# Substitutions in a minibinder against a Streptomyces tetratricopeptide repeat protein

The target is a tetratricopeptide repeat protein from Streptomyces decoyicus, possibly a single domain of it. Its binding site is largely helical, with hydrophobic side chains bordered by polar and charged ones. Every structure and binding outcome described here is computed rather than measured.

Target sequence: MAASSLDNGSTLSSRHQLGRFLAVAGHAEEALRELRDVISEQEQLHGPDHPRTFDTCYDHACVTGVVCHPRQSRPLLLALERDCRRVLGDEHAQTVRVRERLAAGERPWNASGDE

Starting binder, 64 residues: MDRALEIAKKIKKFFEELKNGGNAKEILKEAVELLKEFKKDEEDPEIQKQLDAMLDVFEEKLKQ

This is the structural model for those sequences.
Amino acid sequence: MAASSLDNGSTLSSRHQLGRFLAVAGHAEEALRELRDVISEQEQLHGPDHPRTFDTCYDHACVTGVVCHPRQSRPLLLALERDCRRVLGDEHAQTVRVRERLAAGERPWNASGDE
Amino acid sequence: MDRALEIAKKIKKFFEELKNGGNAKEILKEAVELLKEFKKDEEDPEIQKQLDAMLDVFEEKLKQ
């Protein structure tokens, strides 16, 4: 019966994109709720150390900076960079993306540019 | 109500219908049509890019 849960797993990327859409459309608090729900299901499906989970965590961290303050995203991004580096390696595209976001500091996050 | 929030709620309802065993092809077609209609009126290029990203995902699922 995991098939119906895996069917929901195949829609997780669509729900992740919905979260990004909401953030870009100016609904950052709704975006944060959507991304949080997606992360929870991704962790149940394939764990916290999966590249797709990292991808959603990145967006969640960035949207947290929009909802609260850019400084609020930094500790989340630091933890994510450490996990990405440990699991995927220092030169992996996801690790590099998080590192570059950290280097940008308080510059506004652009969901389209950080794809 | 903001159109973006309204669209998001409809898309989430489509996801619930899929979870409950609804006709996946019909549901995905409705979602694609909804997103295309919203895109026609959207002038913000950043929002258009995200709509295109969602459309790409849904249309790829329809091919399967």

The binder initially meets the site mainly through helices 1 and 3, covering target Leu18, Phe21, Leu22, Val24 and Ala25. Each candidate is built on and compared with the current lead, at first the starting design. Substitutions always refer to the binder.

## Met54Val

Met54Val lowers predicted binding sharply. Met54, in helix 3, rests against target Gln17, Leu18 and Phe21, whereas the valine candidate cannot be placed reliably. Valine is shorter and less suited to helices, so lost reach or a weakened helix could be responsible.

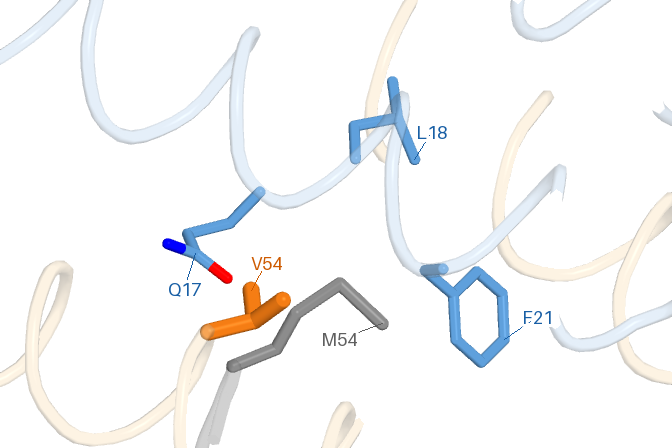
Met54Val beside target Gln17, Leu18 and Phe21, with the old side chain gray, the new one orange and target residues blue. Each close-up shows one of several predicted models, with close polar atoms joined by dashes; only those that persist from model to model count as bonds in the text.

## Leu5Glu/Leu18Thr/Glu46His/Leu51Lys

This candidate is expected to fall behind the current lead. Its position on the target is uncertain. In the lead, binder Leu5 touches target His27 and Glu30, Glu46 hydrogen-bonds to target Ser112, and Leu51 meets target Phe21; binder Leu18 only grazes the target. Charging two interface leucines may be costly, but no substitution is isolated.

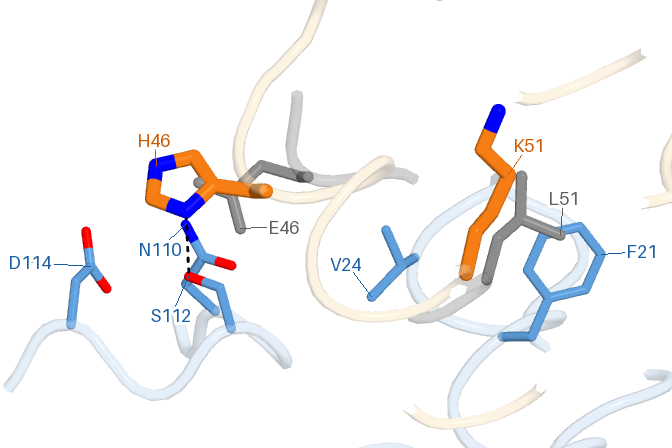
Glu46His and Leu51Lys near target Phe21, Val24 and Ser112.

## Ala8Glu/Phe58Ser

With Ala8Glu/Phe58Ser, the binder is predicted to bind far less tightly. No dependable arrangement emerges. Ala8, in helix 1, normally sits against target Leu18 and Leu22, an awkward place for a carboxylate. Serine also removes the ring that Phe58 lays against target Ser14, so either change could matter.

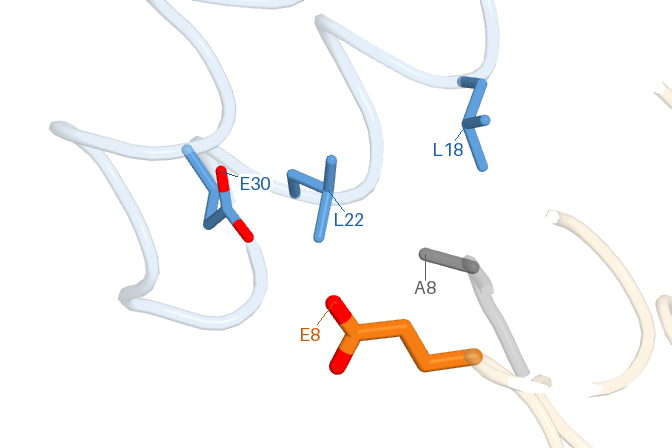
Ala8Glu laid onto the earlier design's pose, near target Leu18, Leu22 and Glu30.

## Gln50Glu/Lys61Met

The modelled interaction is more favorable with Gln50Glu/Lys61Met. In helix 3, Glu50 keeps the glutamine's packing against target Arg20, Phe21 and Val24, and turns its hydrogen bond with Arg20 into a salt bridge. Met61 retains contact with target Ser10 and adds Leu6. Charge pairing and extra hydrophobic contact may both help. This candidate becomes the current lead.

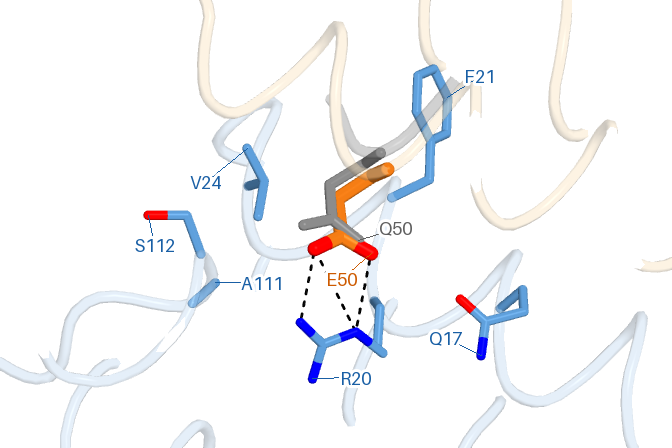
Gln50Glu beside target Arg20, Phe21 and Val24.

## Met54Leu

Met54Leu is predicted to bind about as well as the current lead. Leucine contacts the same target residues, Gln17, Leu18 and Phe21. Elsewhere, binder Ala8 gains target Leu18 and binder Leu28 loses target Leu6. Leucine reaches further than valine and favors helices, which may explain why it is tolerated. The lead is unchanged.

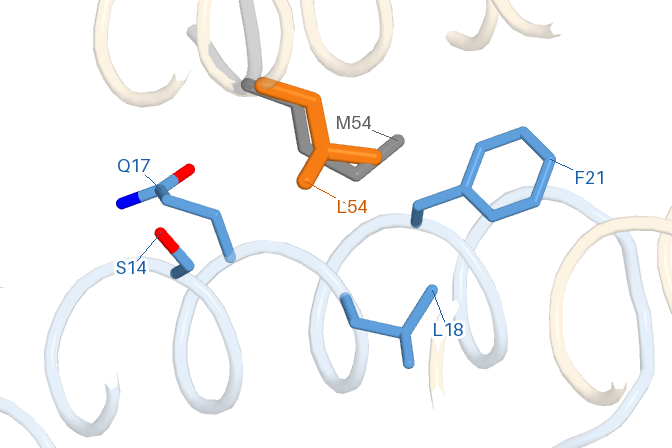
Met54Leu among target Gln17, Leu18 and Phe21.

## Ala8Ser/Phe58Met

Introducing Ala8Ser/Phe58Met leaves computed binding roughly steady. Ser8 is small enough to keep alanine's contact with target Leu22. Met58 only brushes target Ser14, where phenylalanine packed, while binder Ile7 picks up target Phe21. The ring at position 58 seems dispensable here, but neither substitution is retained.

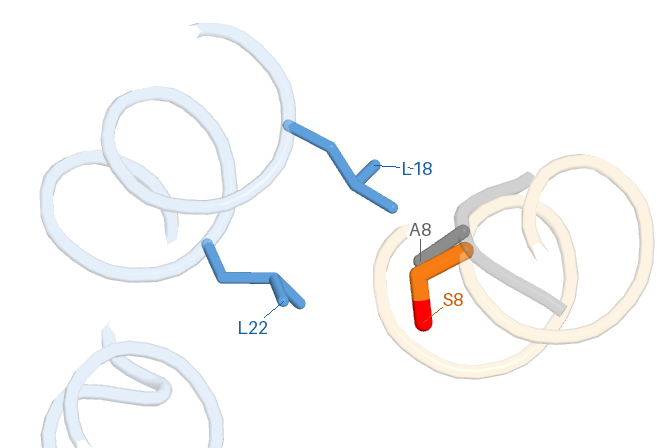
Ala8Ser beside target Leu18 and Leu22.

## Glu50Met/Met54Tyr

Glu50Met/Met54Tyr brings a steep drop in predicted binding. The complex cannot be modelled with confidence. Methionine cannot reproduce the salt bridge from Glu50 to target Arg20, and tyrosine may be too bulky for the space beside target Gln17, Leu18 and Phe21.

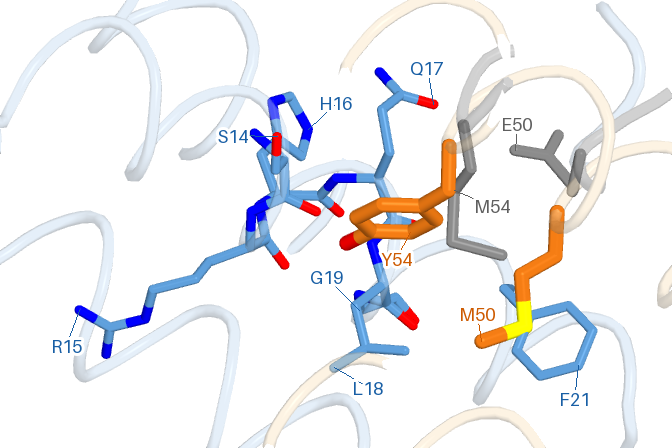
Met54Tyr and Glu50Met laid onto the earlier design's pose, near target Gln17, Leu18 and Phe21.

## Phe15Ile/Leu28Phe/Glu46Ile/Glu50Phe

This candidate is expected to trail the current lead by a wide margin. Phe50 packs against target Gln17, Leu18 and Phe21 but gives up the Arg20 salt bridge. Ile15 keeps target Arg15 while losing Thr11 and Ser14, Phe28 loses target Leu6, and Ile46 settles against target Val24. The salt bridge from binder Lys12 to target Glu34 also disappears. The new hydrophobic contacts apparently cannot offset these losses.

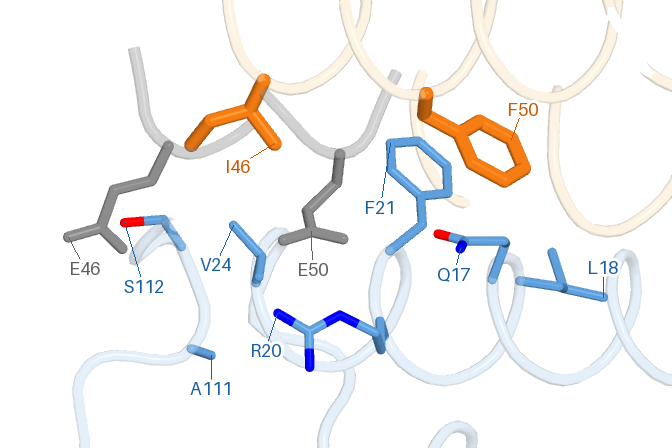
Glu50Phe and Glu46Ile near target Gln17, Arg20, Phe21 and Val24.

## Ala4Asn

With Ala4Asn, the binder appears to bind more tightly in the prediction. Near the start of helix 1, alanine touches only target Phe21; asparagine also reaches Ala25, and binder Ile7 gains contact with Phe21. The benefit plausibly comes from fuller coverage of this patch. Asn4 is carried forward.

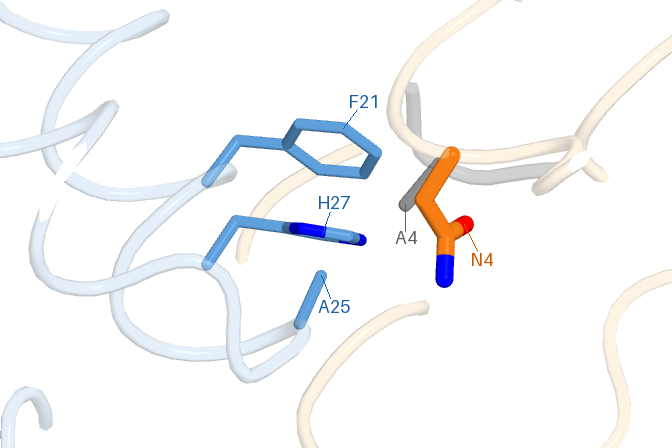
Ala4Asn beside target Phe21, Ala25 and His27.

## Ile47Val/Gln64Met

The computed interaction is less favorable with Ile47Val/Gln64Met. Val47, in helix 3, still meets target Phe21 and Ala25. The terminal Met64 rests on target Asp7, where glutamine skimmed Leu6 and Ser10. The contacts offer no clear explanation, although valine may fill its space less completely.

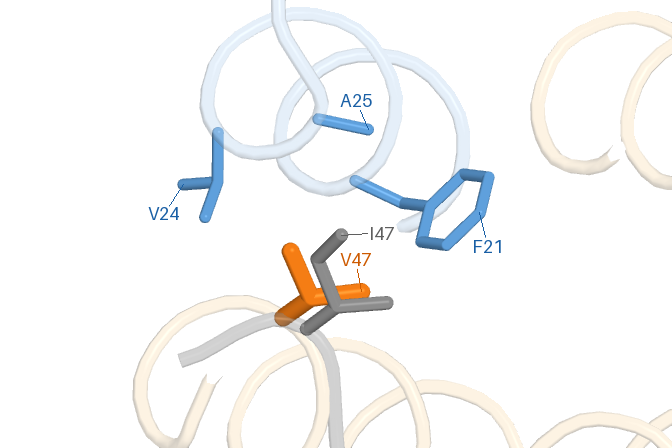
Ile47Val beside target Phe21, Val24 and Ala25.

## Leu5Asn/Ala8Glu/Glu46Pro/Glu50Leu

This candidate is predicted to bind much worse than the current lead. No reliable binding mode is found. It replaces the leucine touching target His27, puts a charge beside target Leu22 and removes the partner of target Arg20. Proline might also disturb helix 3. The individual effects cannot be separated.

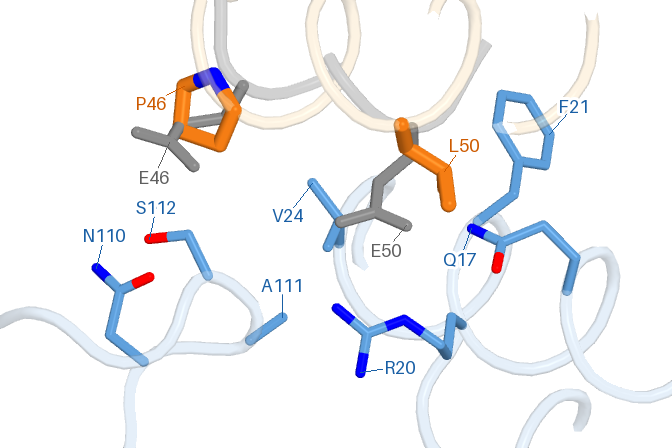
Glu50Leu and Glu46Pro laid onto the earlier design's pose, near target Arg20, Val24 and Ser112.

## Ile7Phe/Glu46Ala

Introducing Ile7Phe/Glu46Ala gives tighter predicted binding. Phe7, in helix 1, keeps isoleucine's contact with target Phe21, now between two aromatic side chains. Ala46, like the glutamate, lies only loosely near target Val24 and Ser112. Binder Lys49 gains a hydrogen bond to the Ser112 backbone, while Met61 loses target Leu6. Either substitution may drive the gain, and both enter the lead.

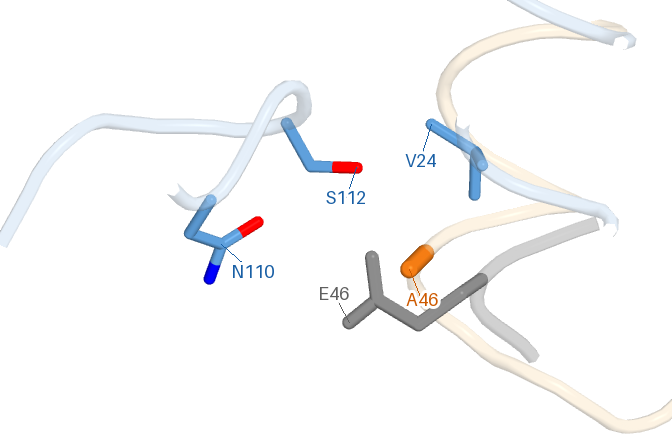
Glu46Ala near target Val24, Asn110 and Ser112.

## Leu51Lys/Ala53Gly

Leu51Lys/Ala53Gly reduces modelled binding greatly. Lys51 still touches target Phe21, and position 53 remains marginally in contact with target Gln17. However, binder Phe38 loses Phe21, Lys12 loses a salt bridge to target Glu30, and Gln64 loses a hydrogen bond to target Ser10. A charge in the hydrophobic cluster and a flexible glycine in helix 3 could each unsettle the interface.

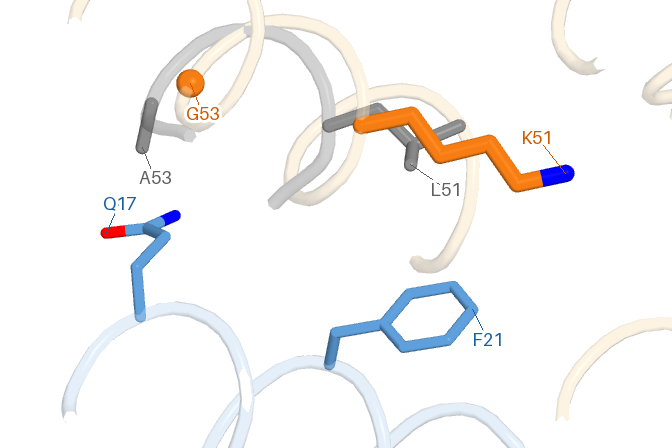
Leu51Lys and Ala53Gly near target Gln17 and Phe21.

## Ile47Trp

Ile47Trp is expected to finish far behind the current lead. Isoleucine fits against target Phe21 and Ala25, but the tryptophan candidate has no trustworthy placement. The large indole ring probably exceeds the available room.

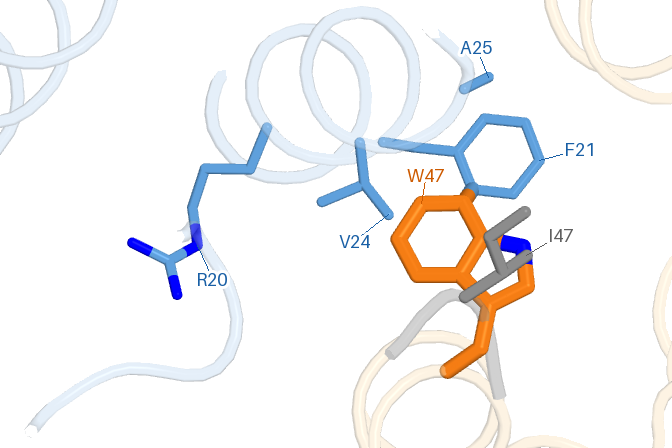
Ile47Trp near target Phe21, Val24 and Ala25.

## Glu50Leu/Met61Lys

With Glu50Leu/Met61Lys, predicted binding is much weaker. Leu50 preserves packing against target Arg20, Phe21 and Val24 but loses the salt bridge. Lys61 trades packing on target Ser10 and Thr11 for a Leu6 contact, a salt bridge to Asp7 and a hydrogen bond to Ser10. Binder Lys12 also loses its pairing with target Glu30. The new polar contacts seem insufficient compensation.

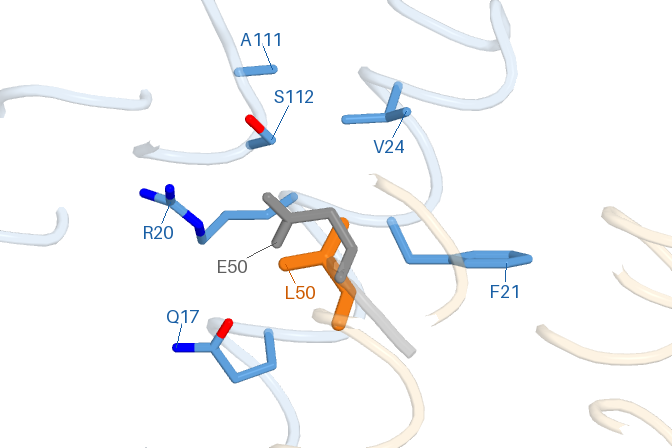
Glu50Leu beside target Arg20, Phe21 and Val24.

## Glu50Ile

Glu50Ile alone disfavors the computed interaction. Isoleucine keeps contact with target Arg20, Phe21 and Val24 and adds Gln17, but cannot form the salt bridge. The links from binder Lys12 to target Glu30 and from Lys49 to target Ser112 also vanish. Every candidate with a hydrophobic residue here fares worse, suggesting that Arg20 needs a polar partner.

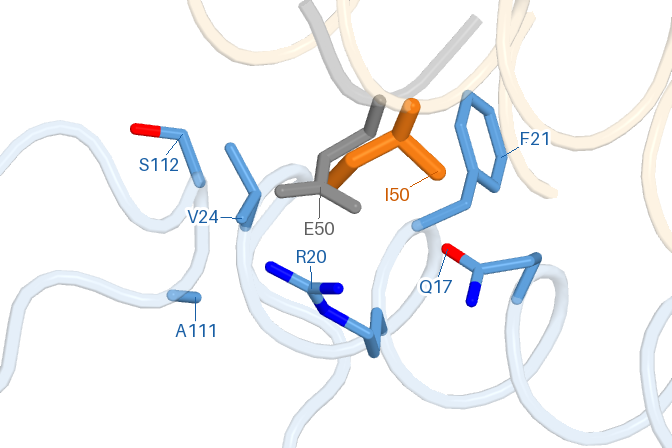
Glu50Ile beside target Gln17, Arg20, Phe21 and Val24.

## Ala24Lys/Asp41Glu/Met54Leu/Val57Ile

This candidate is predicted to bind better than the current lead. In helix 2, Lys24 exchanges alanine's contact with target Leu6 for a salt bridge to Asp7, while position 41 still makes no consistent target contact. Leu54 lies against target Ser14 and Gln17, leaving Leu18 and Phe21, and Ile57 adds Gln17 to its contacts with target Ser13 and Ser14. Binder Glu50 and Ala53 also engage Gln17. Met54Leu was neutral on an earlier lead, so the other changes or their combination probably account for the gain. All four are kept.

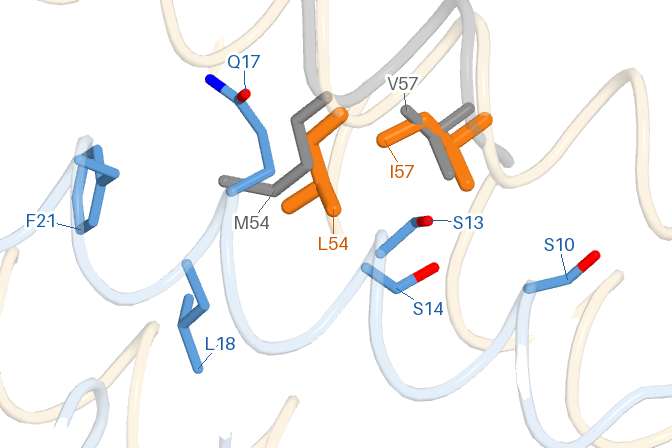
Val57Ile and Met54Leu near target Ser13, Ser14 and Gln17.

## The resulting design

That candidate is the best overall, with a confidently modelled interface and far better predicted binding than the starting design. It carries Ala4Asn/Ile7Phe/Ala24Lys/Asp41Glu/Glu46Ala/Gln50Glu/Met54Leu/Val57Ile/Lys61Met.

Final sequence: MDRNLEFAKKIKKFFEELKNGGNKKEILKEAVELLKEFKKEEEDPAIQKELDALLDIFEEMLKQ

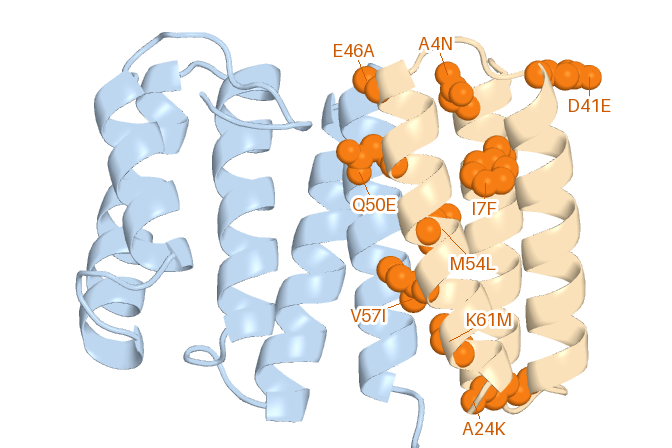
The whole final complex, with the target pale blue, the binder pale orange and side chains that differ from the start as orange spheres.

## What the target wants from a binder

The predictions favor close, mostly hydrophobic packing around target Phe21, supplied by binder Phe7, Phe38, Ile47 and Leu51, with Asn4 extending to target Ala25. Binder Ile11 and Phe15 cover target Leu18, beside a small, uncharged residue at position 8. Position 54 suits methionine or leucine, with Ile57 and Met61 continuing along the target helix.

Around this patch, the predictions favor complementary charges, most clearly binder Glu50 opposite target Arg20. The best design also pairs binder Lys12 with target Glu30 and Glu34, Lys19 with target Glu41, and Lys24 with target Asp7, although none is tested alone.

The substitutions most clearly disfavored are tryptophan at binder position 47, valine at 54 and hydrophobic residues at 50. Glutamate at 8, lysine at 51 and tyrosine at 54 also warrant caution, though they appear only alongside other changes.